A binder at this site on a bacterial CoA-binding domain-containing protein had to reconcile exposed hydrocarbon with closely spaced charges of both signs. The surface was mostly loops, where Trp2, Leu105 and Leu107 offered nonpolar contact among Asp106, Asp126 and several arginines. Covering such a surface sheds water, and each polar group buried needs a new partner.

Target sequence: MWTAPDDATIAQILRDTKTIAIVGVSANPDRPSHGVYRYLAEHSPYRIFLVNPTISELDGKTVYPSLDALPETPDVVDVFRRPEELAGIAQEAIDIGARTLWFQLDLVDLDAANKATEAGLQVVMDRCTEIEFARLGPH

Starting antibody Fv: VH: DVQLQESGPSLVKPSQTLSLTCSVTGDSISYYSWSWIRKFPGNRLEYMGFVSVFFDPYYNPSLKSRISITRDTSKNQYYLDLNSVTTEDTATYYCANSRGDYWGQGTLVTVSA VL: DIVLTQSPATLSVTPGNSVSLSCRASQSVSTAIHWYQQKSHESPRLLIKYTNTLESGIPSRFSGSGSGTDFTLSINSVETEDFGMYFCQQAYNRSRTFGGGTKLEIK

Every structure and every effect on binding described here came from computational prediction, not from measurement. Antibody residues are marked VH or VL and numbered sequentially along each chain; unmarked residues belong to the target. Each variant was built on and compared with the reference, the best design up to that point.

## Variant 1: CDR-H2, L1 and L2

VH F54L + VL S30G + VL Y50N scored below the starting design, and no reliable pose emerged. VH Phe54 had lain against Pro32 and Phe80, VL Ser30 had hydrogen-bonded to Asn114, and VL Tyr50 had covered Trp2 and Ala4. Losing two rings and a hydrogen-bonding side chain plausibly weakened the fit, but no single swap could be blamed.

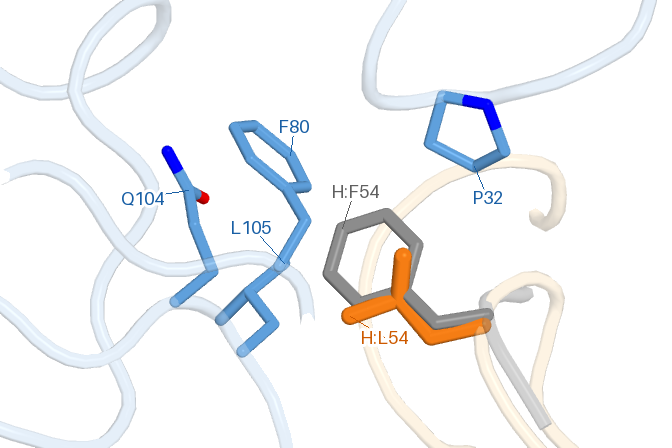
VH F54L, overlaid on the reference pose near Pro32 and Phe80, with the old side chain gray, the new one orange and target residues blue. These views use one predicted model apiece and draw its polar contacts as dashes; the discussion ignores those that don't recur across predictions.

## Variant 2: Three aromatic positions

VH Y32R + VH F54D + VL Y50T was disfavored by the calculation and could not be placed with confidence. VH Tyr32 had rested on Leu105 and Ile131, so this swap and VH F54D both put charges at nonpolar contacts, where dehydrating them would probably be costly. The start was kept.

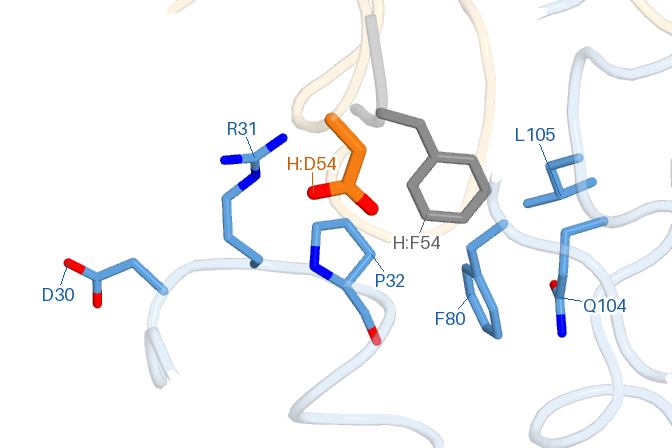
VH F54D, overlaid on the reference pose near Arg31, Pro32 and Phe80.

## Variant 3: CDR-H1 and L2

VH Y32F + VH S33V + VL Y50E was expected to reduce affinity, and its pose was uncertain. Valine lacked the hydroxyl with which VH Ser33 had bonded to Asp106, while glutamate replaced the ring beside Trp2. Either might have mattered, as might the hydroxyl removed from VH Tyr32.

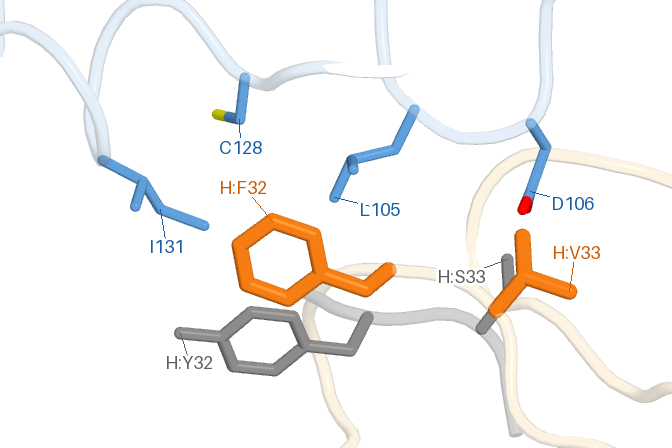
VH Y32F + VH S33V, overlaid on the reference pose near Leu105, Asp106 and Ile131.

## Variant 4: VL position 30

VL S30Q scored above the start and became the reference. Like serine, glutamine in CDR-L1 touched Leu110 and hydrogen-bonded to Asn114. Elsewhere, VH Arg99 gained contact with Leu105, while VH Phe55 left Arg81 and Arg82, and VL Ala32 left Leu110. A longer side chain with a polar tip seemed suited to this mixed helical surface, although the contacts did not clearly explain the gain.

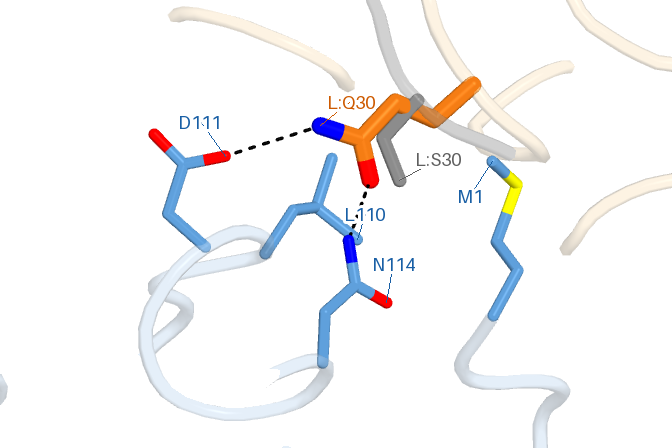
VL S30Q beside Leu110, Asp111 and Asn114.

## Variant 5: CDR-H1, H2 and L1

VH S33W + VH F54K + VL V29A scored far below the reference, with no dependable pose. VH Ser33 had held Asp106 through side-chain and backbone hydrogen bonds, which a bulky indole may have disturbed. Lysine brought positive charge where VH Phe54 had grazed Arg82. VL Val29 had no consistent target contact, so any effect there was probably indirect.

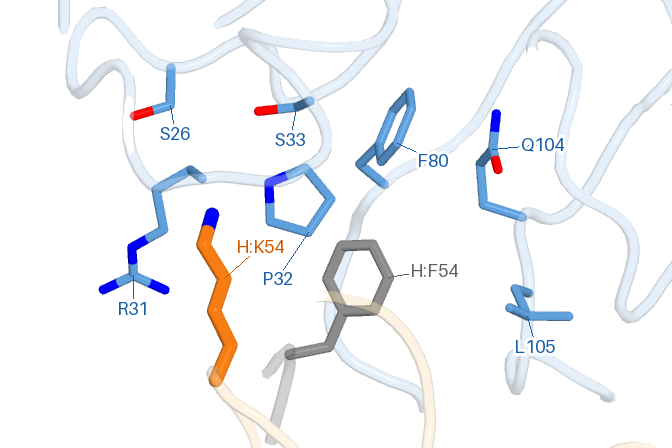
VH F54K, overlaid on the reference pose near Arg31, Pro32 and Phe80.

## Variant 6: Phenylalanine at VH 31

VH Y31F left predicted affinity essentially unchanged and was not retained. The tyrosine had only brushed Leu105, whereas phenylalanine settled against Arg31 and Pro32. The hydroxyl appeared dispensable, and the new packing brought no evident benefit.

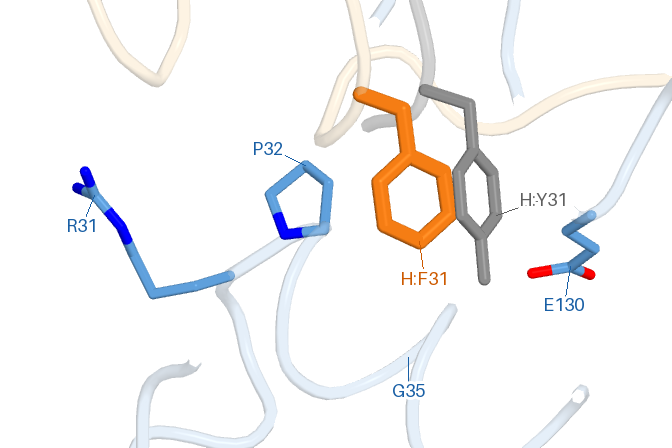
VH Y31F beside Arg31 and Pro32.

## Variant 7: Arginine at VH 31

VH Y31R scored level with the reference, which stayed in place. Arginine formed a salt bridge with Glu130, and VH Ser52 and VL Thr53 gained hydrogen bonds, but the backbone bonds from VH Ser33 to Asp106 and from VL Thr31 to Trp2 disappeared. Gains and losses may have cancelled at what looked like a tolerant position.

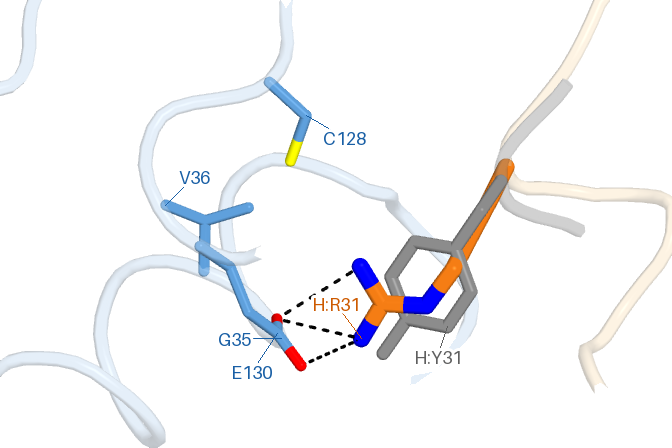
VH Y31R near Val36, Cys128 and Glu130.

## Variant 8: VH position 32

VH Y32M was disfavored relative to the reference. Methionine still reached Leu105, but VH Arg99 lost its contact with that leucine. A flexible chain apparently replaced the flat ring poorly, perhaps because the ring also helped position its neighbors.

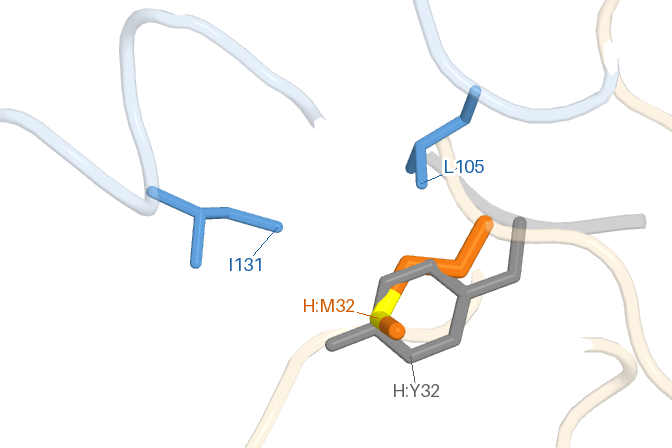
VH Y32M beside Leu105 and Ile131.

## Variant 9: VH position 99

VH R99Q was expected to enhance affinity greatly and became the reference. Glutamine in CDR-H3 kept the contact with Leu105 and added hydrogen bonds to Asp106 and Asp126. VL Tyr50 now also packed against and bonded to Asp126, and VL Ala32 regained Leu110.

Arginine might seem the natural partner for two aspartates, yet it had paired with neither, and in the starting model it lay near the like-charged Arg127. A shorter, neutral amide could probably reach the carboxylates without that repulsion.

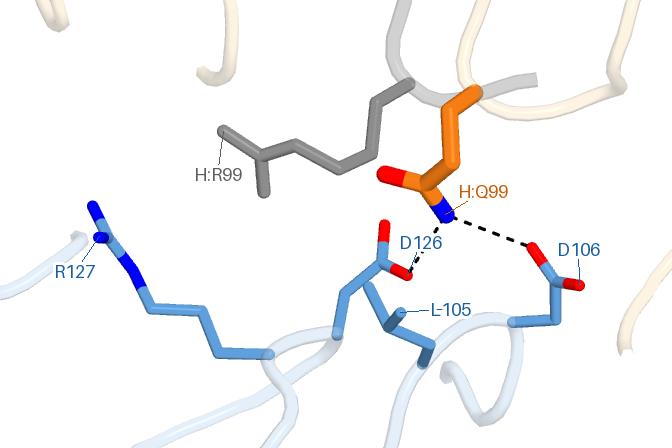
VH R99Q among Leu105, Asp106, Asp126 and Arg127.

## Variant 10: CDR-H3, L1 and L3

VH S98R + VL Q30H + VL A91V scored far below the new reference. Where VH Ser98 had scarcely met Asp106, arginine formed salt bridges to Asp106 and Asp126. However, VH Gln99 lost Leu105 and Asp106, and VH Ser33 lost its backbone bond, suggesting that arginine displaced existing partners.

VL His30 kept Leu110 but lacked the Met1 contact and Asp111 bond that glutamine had by then acquired. VL Val91 lost alanine's slight contact with Val108 and Leu110. The cost could not be divided among the swaps.

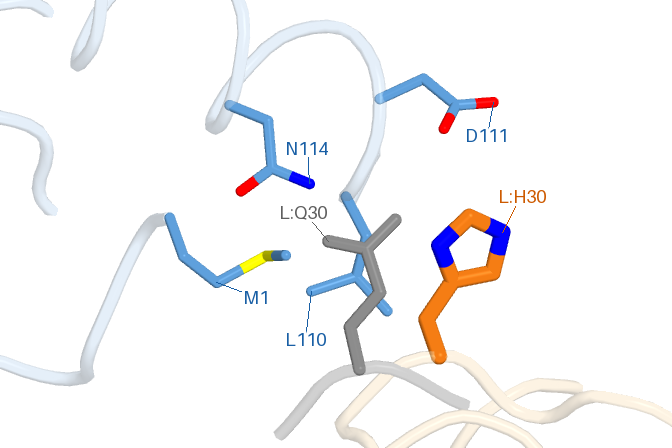
VL Q30H near Met1, Leu110 and Asp111.

## Variant 11: Valine at VL 50

VL Y50V was strongly disfavored, leaving no trustworthy pose. The CDR-L2 tyrosine had spanned Trp2, Ala4 and Asp126 and hydrogen-bonded to the aspartate. Valine was nonpolar but presumably too short to bridge them, and had no hydroxyl to offer.

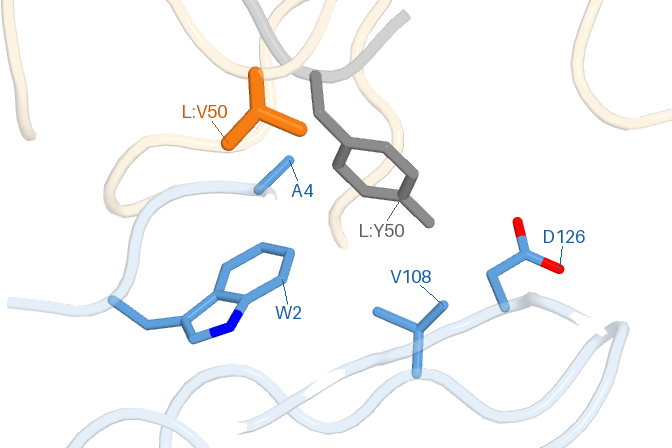
VL Y50V near Trp2, Ala4 and Asp126.

## Variant 12: CDR-H1, L1 and L2

VH Y32N + VL T31S + VL Y50T was expected to reduce affinity sharply, and the pose shifted. VH Asn32 still touched Leu105, and VL Ser31 kept Met1 and the bond to the Trp2 backbone but lost Thr3. VL Thr50 lay along Trp2, Thr3 and Ala4, bonding to the Ala4 backbone while giving up Asp126. These smaller side chains found partners but together seemed unable to hold the earlier arrangement.

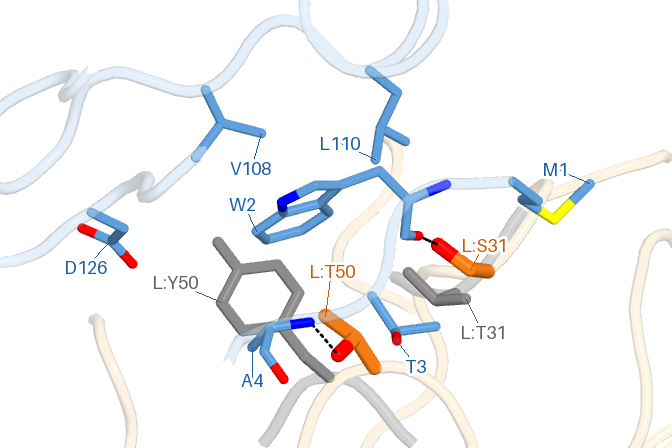
VL Y50T + VL T31S near Met1, Trp2, Thr3, Ala4 and Asp126.

## Variant 13: CDR-H1 and L1

VH Y31N + VH S33Y + VL A32G was favored by the calculation, and all three swaps entered the reference. VH Tyr33 gave up serine's side-chain bond to Asp106 but kept the backbone bond and packing. VH Asn31 only skimmed Asp30 and Pro32, where tyrosine had by then packed alongside Arg31, and VL Gly32 loosened contact with Leu110. VL Tyr92 gained packing on Asp111, while VH Phe55 lost Pro83 and VL Tyr50 lost Ala4. These contacts did not readily explain the improvement, and no swap was tested alone.

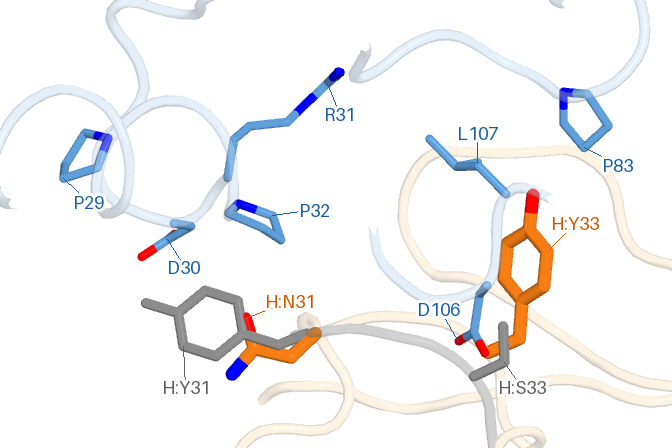
VH Y31N + VH S33Y near Asp30, Arg31, Pro32 and Asp106.

## Variant 14: CDR-H2 and L2

VH F54I + VH F55V + VL Y50R scored far below the reference and yielded no credible pose. VH Phe54 had lain against Asp30 and Arg31, and VH Phe55 against Arg82. Aromatic faces suit arginine's flat, charged group better than branched aliphatics do, but the simultaneous loss of VL Tyr50 obscured their contribution.

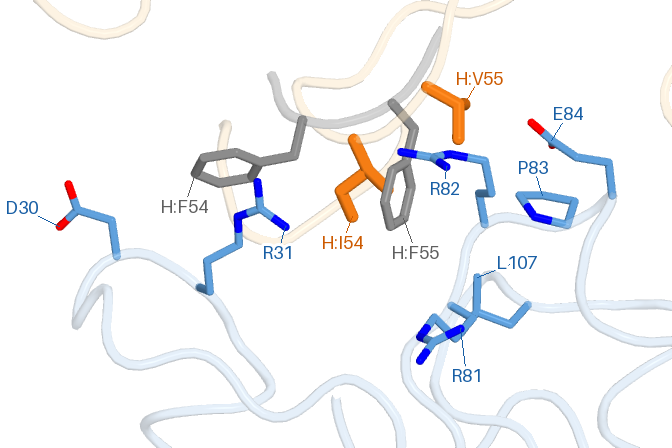
VH F54I + VH F55V, overlaid on the reference pose near Asp30, Arg31 and Arg82.

## Variant 15: Arginine at VL 50

VL Y50R was also strongly disfavored, again without a reliable pose, so this swap alone could have accounted for the preceding result. Arginine could in principle pair with Asp126, but probably could not reproduce tyrosine's combination of a ring against Trp2 and a well-placed neutral donor.

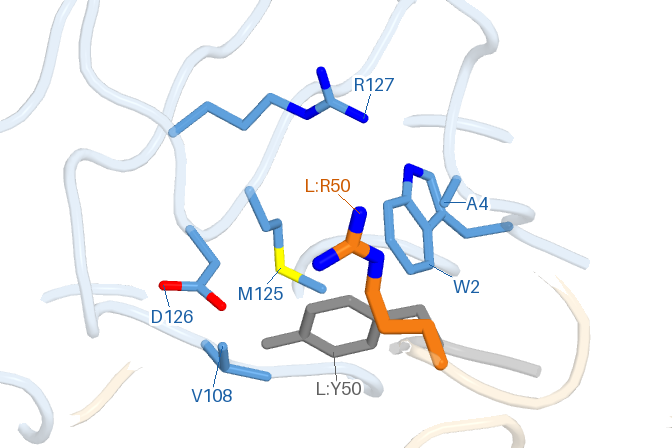
VL Y50R near Trp2, Asp126 and Arg127.

## What the predictions favored

Variant 13 was the best design overall, scoring far above the start with a confidently modelled interface. It carried VH Y31N + VH S33Y + VH R99Q and VL S30Q + VL A32G.

Final sequence: VH: DVQLQESGPSLVKPSQTLSLTCSVTGDSISNYYWSWIRKFPGNRLEYMGFVSVFFDPYYNPSLKSRISITRDTSKNQYYLDLNSVTTEDTATYYCANSQGDYWGQGTLVTVSA VL: DIVLTQSPATLSVTPGNSVSLSCRASQSVQTGIHWYQQKSHESPRLLIKYTNTLESGIPSRFSGSGSGTDFTLSINSVETEDFGMYFCQQAYNRSRTFGGGTKLEIK

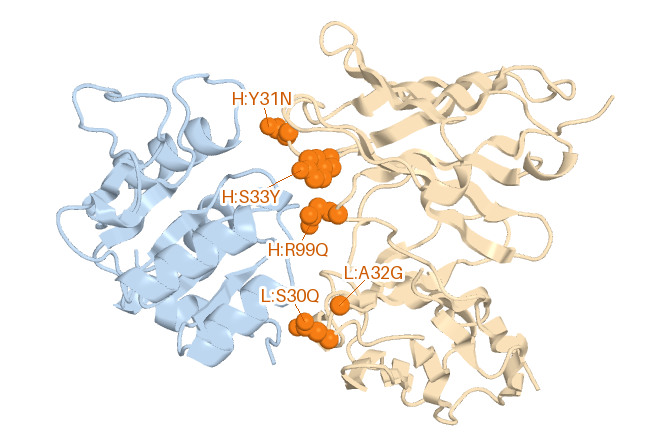
The final complex, with the target pale blue, the binder pale orange and side chains that differ from the start as orange spheres.

The predictions most clearly favored neutral hydrogen-bond donors at the two central aspartates: VH Gln99 for Asp106 and Asp126, and VL Tyr50 for Asp126, with its ring on Trp2. The backbone of VH Tyr33 also held Asp106, and framework VL Lys49 supplied a salt bridge to Asp126.

Around this center, the calculation preferred tyrosine to methionine at VH 32, against Leu105, and glutamine to serine at VL 30, which ended beside Leu110 and Asp111 together with VL Tyr92. VL Thr31 bonded to the Trp2 backbone. VH Phe54 and VH Phe55 covered Arg31 and Arg82, though neither was tested alone, while VH 31 tolerated varied chemistry.

The predictions argued against replacing VL Tyr50, stripping several rings at once, or placing arginine at VH 99 or VL 50 merely because aspartates were close. New salt bridges brought no predicted gain in the variants where they came with the loss of existing hydrogen bonds.